Researcher: The target is a SAM-dependent methyltransferase from Pseudomonadota, possibly just one domain of it. Its site is made mostly of helices and loops, and the starting design is a 64-residue minibinder.

Target sequence: MTLSLLLHSKPGTSPSRLRAGAPPENRRAPFEFYPTPPAATRALLSAERFEGSIWEPACGNGAIARELIASGYDVTATDIADWGYGTPHCDFLSAEAPRGRNIVTNPPYGYGLADAFVRQALRFTAQTGGRVAMLMNIASLCHPSRHGSFVRKPPSVIYALDECVCFPLGDPALASRYTLQHRYAWVIWDHGHAGDTAFRWLSTAPFTTAQQKGEQQ

Starting binder: MTKEEIVDELSRIQYVLVFLKREAARAGNEKARRSLKRLIKRVLRLKKQVDPDLPVDEDDDDDD

Computed backbone of the complex, before any changes:
């Protein structure tokens, strides 16, 4: 690949490389990948059990899927993108058949996609009899549009996590104040559930390794 | 088609656009990334027009 492809940009391309003190804009490209810390998945598994296989359809680098496998589950891990883990180029929203009895994932956020993932996951698990577990931004649970969807199809339980930081690219050095202010919950749906949703507090501290605790210091 | 079915089809399109935006960012193609972001937001507006009760999270996945 020659420099000529880069030089096809018109004169007047952003002078960001010329600005003193600013990181290169290529270095600051939008973060599209926020892997789930292992402690969050381990905390889920301390509180919930899944019967049968699990499909993780937004697997990224495998942060959730590896913890599920380590706990003894048969996991099918897929993603629309190729992160070097699982089966790439698998669009969950266009999938036509379930690839596991249960679905456990940290879905894409923004633009209503988390809700689209929930709806698709519920359609598949209605066929299999399995459960849905979604890691969700707790602030989105309070959004006015969520009232309608949760009343129609209430989760069985919501676990508010005391500590869960999904760092950009898995790298704490890339965290912003916006990233560090996000708070997460595991939201669980069971198809036989009707009525009220249980709300519980779930700590990740017991599942944080000594190395992880040392790094956080 | 029901409102929900139309929204689901729009969400399928939107998820592909989000994937393509990510690929444009990885390639350093900022013009394509910005254009794809605008398309994603237009699809979101269509989803809201189809279903005004749609539970939509408008979080920006860029650094804000």
């Amino acid at each position: 690949m020659t420099l000529s492809l880069l030089l096809h940009s018109k004169p007047g391309t952003s002078p960001s490389r010329l600005r003193a003190g600013a990181p290169p804009e290529n270095r600051r490209a939008p973060f599209e990948f926020y892997p789930t810390p292992p402690a969050a998945t381990r905390a889920l598994l301390s509180a919930e059990r899944f019967e049968g296989s699990i499909w993780e359809p937004a697997c990224g680098n495998g942060a959730i899927a590896r913890e599920l496998i380590a706990s003894g589950y048969d996991v099918t891990a897929t993603d629309i993108a190729d992160w070097g883990y699982g089966t790439p180029h698998c669009d969950f929203l266009s999938a036509e058949a379930p690839r596991g009895r249960n679905i456990v994932t940290n879905p894409p956020y923004g633009y209503g996609l988390a809700d689209a993932f929930v709806r698709q996951a519920l359609r598949f698990t209605a066929q299999t009899g399995g459960r849905v577990a979604m890691l969700m931004n707790i602030a989105s649970l309070c959004h006015p549009s969520r009232h309608g969807s949760f009343v129609r199809k209430p989760p069985s339980v919501i676990y508010a996590l005391d500590e869960c930081v999904c760092f950009p690219l898995g790298d704490p050095a890339l965290a912003s104040r916006y990233t560090l202010q996000h708070r997460y919950a595991w939201v669980i749906w069971d198809h036989g559930h009707a009525g009220d949703t249980a709300f519980r507090w779930l700590s990740t501290a017991p599942f944080t390794t000594a190395q992880q605790k040392g790094e956080q210091q | 088609m029901t409102k929900e079915e139309i929204v689901d089809e729009l969400s399928r399109i939107q998820y592909v656009l989000v994937f393509l935006k990510r690929e444009a960012a990885r390639a350093g193609n900022e013009k394509a990334r910005r254009s794809l972001k605008r398309l994603i937001k237009r699809v979101l507006r269509l989803k809201k027009q189809v279903d005004p009760d749609l539970p939509v999270d408008e979080d920006d996945d860029d650094d804000d």

How do they meet?

Modeller: The binder's first helix lies along target I80, L93, Y111, L113 and R119. Its second helix also meets Y111, and an acidic tail follows. All structures and outcomes here are computed, and none is measured.

Researcher: Do the substitutions R22N, L44F, V56T and D60T together favour binding or disfavour it?

Modeller: They are predicted to favour it, and all are carried forward. Binder position 44 keeps its contact with target Y111, now ring against ring, which may help. N22 loses the arginine's packing on target W83 and only grazes E32, while neither threonine makes a steady contact. The pose also moves, so no single substitution can take the credit.

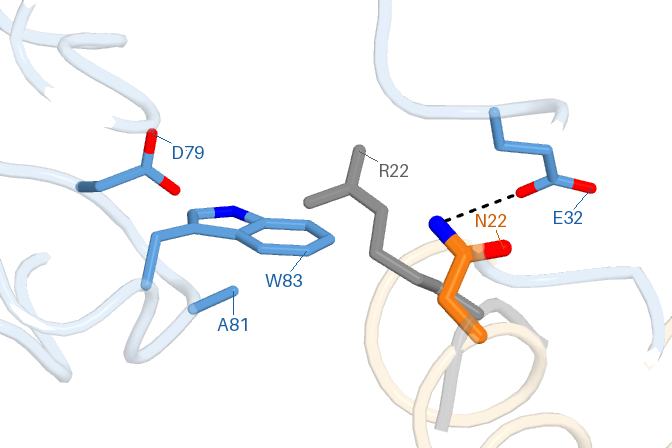
R22N near target E32 and W83, with the old side chain gray, the new one orange and target residues blue. Throughout, dashed lines are the polar contacts of just the one model drawn; the discussion ignores those that don't recur across predictions.

Researcher: Is binding diminished in the candidate with Y15S, R33K and F44Y?

Modeller: Yes, predicted binding is diminished. Binder Y15 nestles among target I80, D91, L93, P108, L113 and F117, whereas serine offers only a hydrogen bond to D91. Y44 still rests on target Y111, and position 33 has little contact either way. Emptying that largely hydrophobic pocket is the likeliest cause.

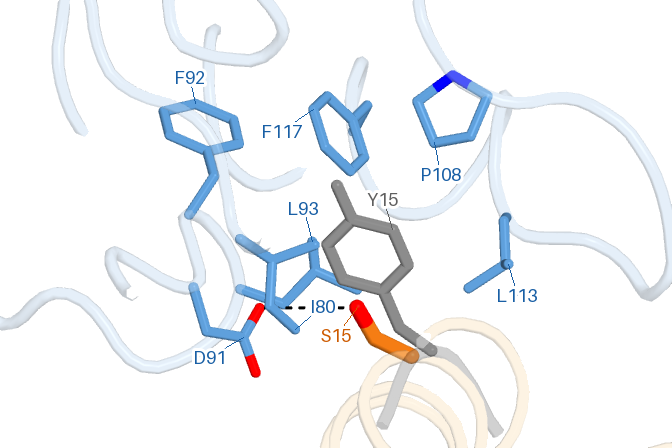
Y15S among target I80, D91, L93, L113 and F117.

Researcher: How does a candidate with E4R, F19I, A27R and F44L compare with the best design so far?

Modeller: It probably underperforms. Binder E4 forms a salt bridge with target R119, while R4 puts positive charge near R119 and R152. I19 keeps target I80 but loses A81, L44 still meets Y111, and position 27 stays out of contact. Repulsion and reduced packing could both contribute.

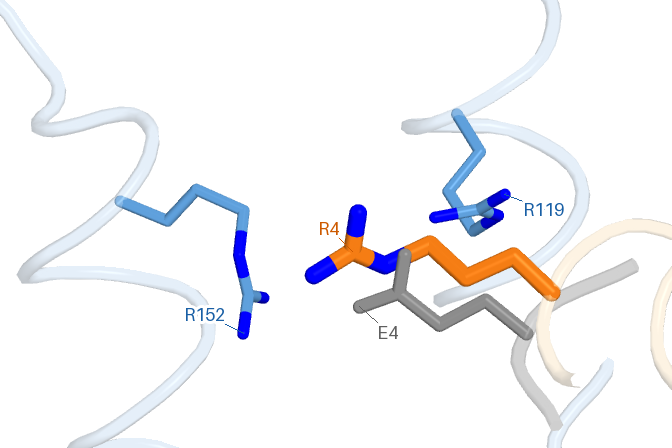
E4R beside target R119 and R152.

Researcher: In which direction do S11V, Q14M and K47S push binding?

Modeller: Nowhere much, by prediction. Binder V11 packs against target L113, which serine only brushes, and M14 lies on Y111 as glutamine does. S47 loses the lysine's hydrogen bond to the Y111 backbone. Gains and losses may cancel, and the candidate is not kept.

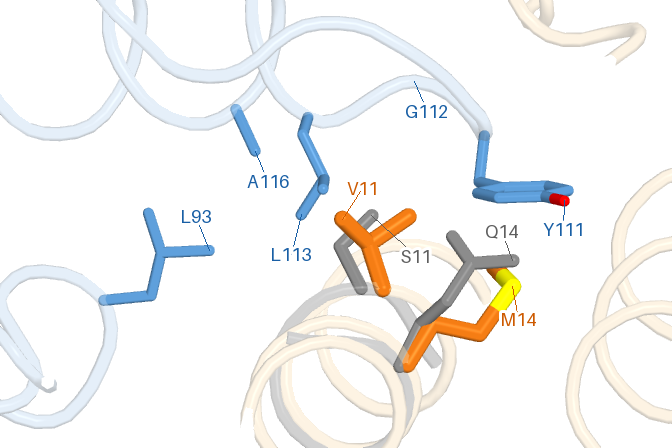
S11V and Q14M near target L93, Y111 and L113.

Researcher: Is the Y15K candidate a poorer binder than the best design so far?

Modeller: Yes, it is predicted to be far poorer. Lysine still reaches target I80, L93, L113 and F117, but loses the tyrosine's packing on D91 and P108. A flexible, charged chain presumably suits this greasy pocket much less than a flat ring does.

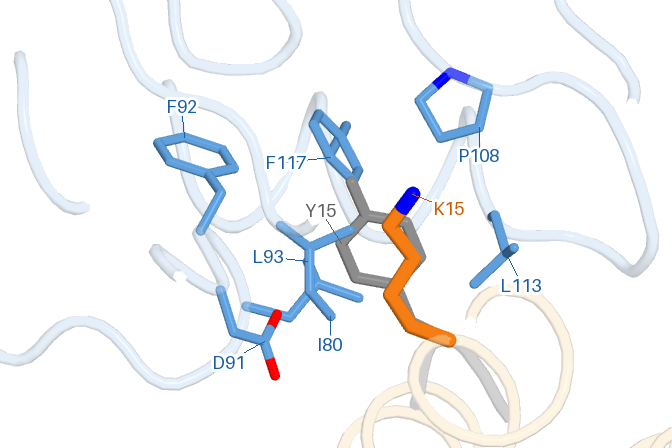
Y15K among target I80, L93, P108, L113 and F117.

Researcher: Would you expect R12K to destabilise the complex?

Modeller: No, stability likely stays the same, and the arginine remains. Binder R12 packs on target L93 and hydrogen-bonds to its backbone, but sits near the like charge of R123. Lysine loses both the bond and that close approach while packing on L93 and S94, perhaps an even trade.

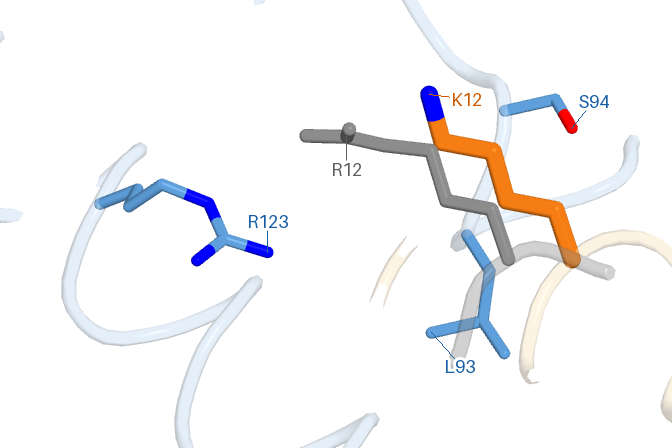
R12K near target L93, S94 and R123.

Researcher: Do R12K, Q14V and K31E together favour binding or disfavour it?

Modeller: The prediction favours them, making this the best design so far. Binder V14 contacts target L113 as well as Y111, where glutamine meets only Y111, and binder V18 regains contact with Y111. K12 stays on target L93, and position 31 has no steady contact. Since R12K alone changes little, hydrophobic packing by V14 is a plausible explanation, though it is not isolated.

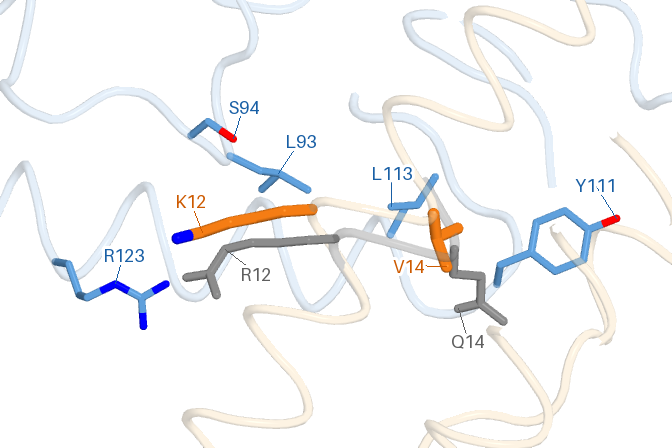
R12K and Q14V near target L93, Y111, L113 and R123.

Researcher: Is binding diminished with S11T, R33L and D64E?

Modeller: Yes, in the model it is. Binder T11 skims the same target residues as serine, position 33 stays clear, and E64 only grazes target Y178 and H182. These contacts explain little, although the shifted pose costs the tail a hydrogen bond to target S145 and packing on D115.

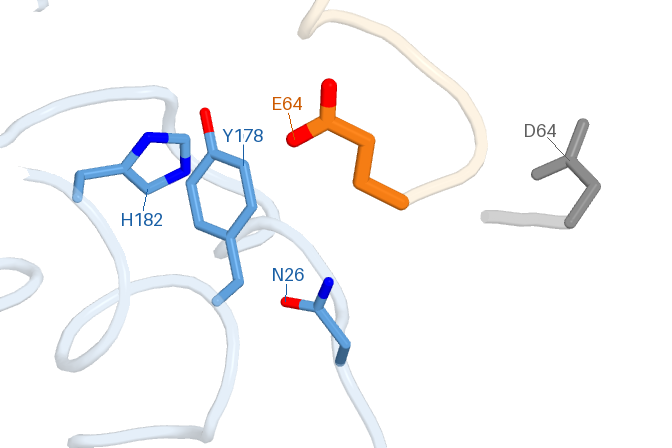
D64E near target Y178 and H182, with the old binder laid onto the new pose.

Researcher: How does Y15H compare with the best design so far?

Modeller: It probably matches it, so tyrosine stays. Histidine preserves the packing on target I80, L93, L113 and F117 and hydrogen-bonds to D91. Set beside the lysine result, this suggests that the pocket prefers a ring and accepts a smaller, polar one.

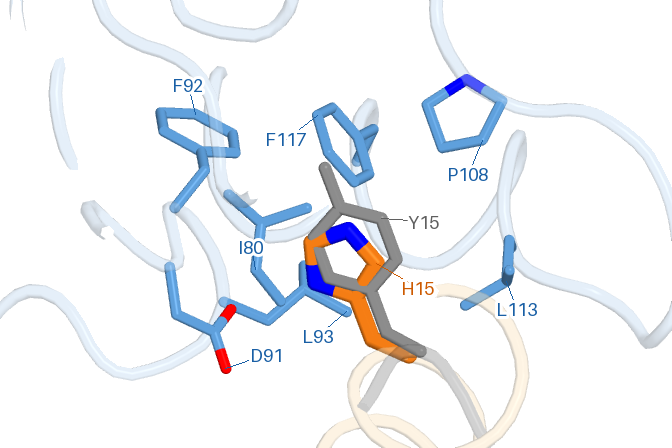
Y15H among target I80, D91, L93, L113 and F117.

Researcher: Which way do S11T, K12S, R26Y and T60N push binding?

Modeller: Downward, the prediction says. Binder T11 now packs on target L113 and A116, but S12 hardly reaches L93, and Y26 leaves target W83 for R28. N60 has no steady contact. Binder V14 also loses target L113, so several losses along the first helix may outweigh the gain.

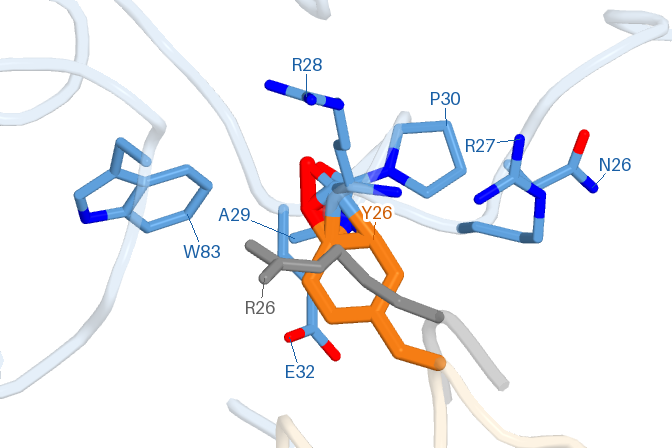
R26Y near target R28 and W83.

Researcher: Is the candidate with F44N, L54F, E58Y and D61P a poorer binder?

Modeller: No, it is predicted to be equivalent and is not adopted. Binder N44 trades packing on target Y111 for a hydrogen bond to its backbone. F54 gains packing around target D115 and R119, Y58 adds hydrogen bonds to D115 and R146, and P61 only brushes Y178. The tail's gains may offset the contacts with Y111 that binder V14 and K47 lose.

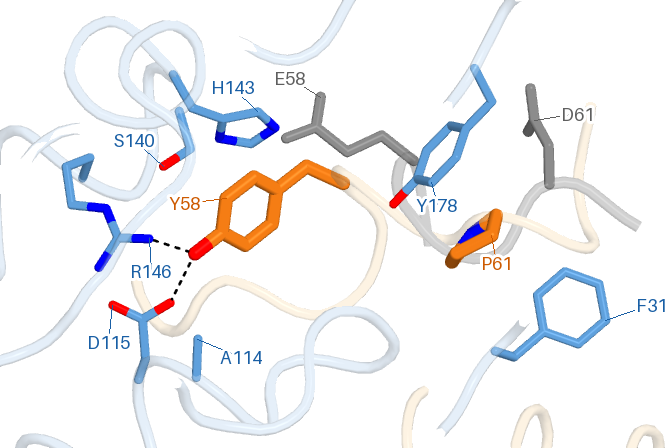
E58Y and D61P near target D115, H143, R146 and Y178.

Researcher: Would you expect F19H, N22V and K47Q to destabilise the complex?

Modeller: No, its stability is likely unchanged, and they are not kept. Binder H19 covers target I80 and A81 as phenylalanine does, and V22 adds F31 and W83 to its contact with E32. Q47 gives up the hydrogen bond to the target Y111 backbone, which may balance that extra packing.

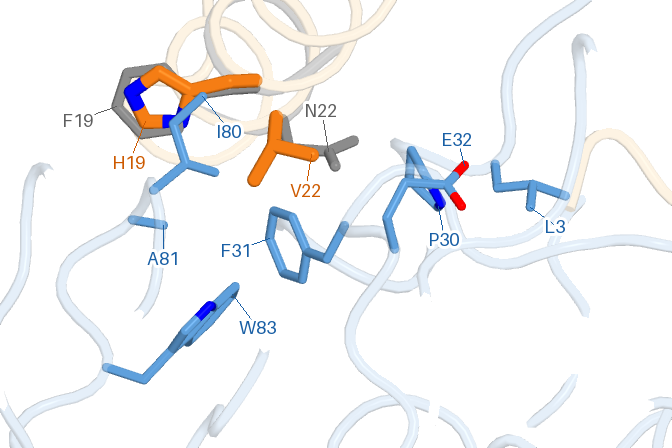
N22V and F19H near target F31, E32, I80, A81 and W83.

Researcher: Does P55V favour binding or disfavour it?

Modeller: It favours predicted binding and is carried forward. Valine itself makes less contact, only skimming target D115 and S145, where proline packs. However, binder L54 and T56 gain backbone hydrogen bonds to target R119 and D115 respectively, while D53 loses one to S145. Removing proline's backbone constraint may let the tail settle better.

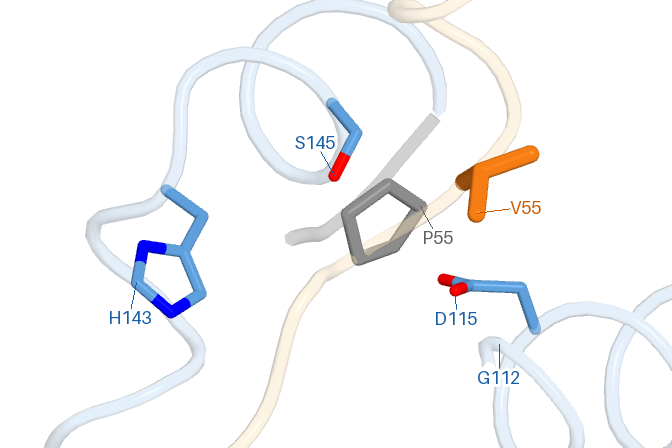
P55V near target G112, D115 and S145.

Researcher: Is binding diminished with N22Y, A25S, G28M and E30L?

Modeller: No, predicted binding is about the same, and the design stays as it is. Binder Y22 packs on target W83 instead of E32, apparently an even exchange. The other three positions make no steady target contact before or after.

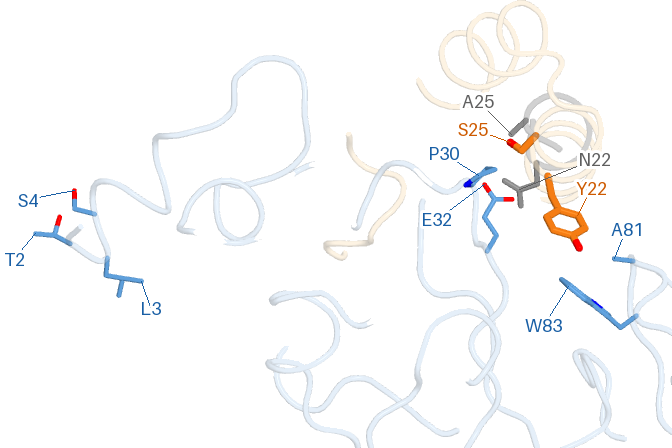
N22Y and A25S near target P30, E32 and W83.

Researcher: How does a candidate with E4K, K12M and F44G compare with the best design so far?

Modeller: It probably underperforms. Glycine leaves binder position 44 with no side chain to meet target Y111, and binder V18 loses that contact too. K4 has only a glancing contact with target R119, where glutamate packs, while M12 keeps L93. Losses at Y111 and R119 may both matter.

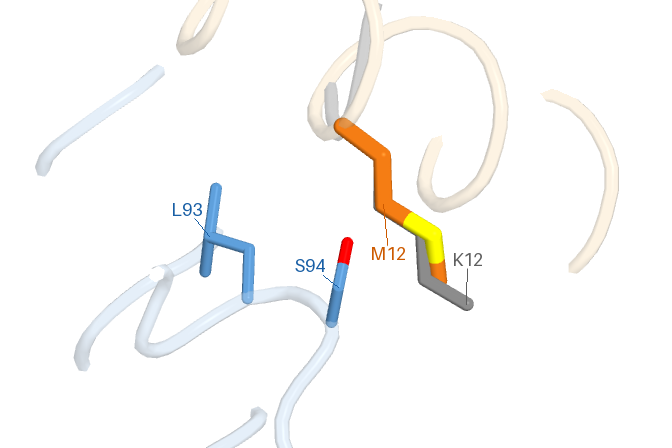
K12M beside target L93 and S94.

Researcher: Which design is best overall?

Modeller: The P55V candidate, which also carries R12K, Q14V, R22N, K31E, L44F, V56T and D60T. It is predicted to bind far better than the start, and its modelled interface is confident.

Final binder: MTKEEIVDELSKIVYVLVFLKNEAARAGNEEARRSLKRLIKRVFRLKKQVDPDLVTDEDTDDDD

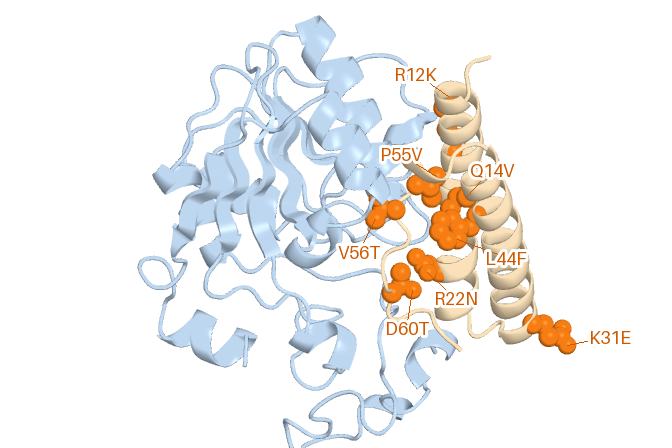
The final complex, with the target pale blue, the binder pale orange and side chains that differ from the start as orange spheres.

Researcher: What does this target want from a binder?

Modeller: The predictions favour a ring, tyrosine or histidine, at binder position 15, in the pocket formed by target I80, L93, L113 and F117. They also favour removing proline 55, with a tail that hydrogen-bonds to target D115 and R119. Those are the clearest lessons, since single substitutions support them.

More tentatively, they favour hydrophobic side chains at binder 14, 18, 40 and 44 around target Y111, a ring at 19 against I80 and A81, a long side chain at 12 over L93, and acids at 4 and 8 facing R119 and R123. Position 22 appears tolerant.

Above all, they argue against lysine at binder 15. Serine there, positive charge at 4 and glycine at 44 also look best avoided, though each appears only alongside other substitutions.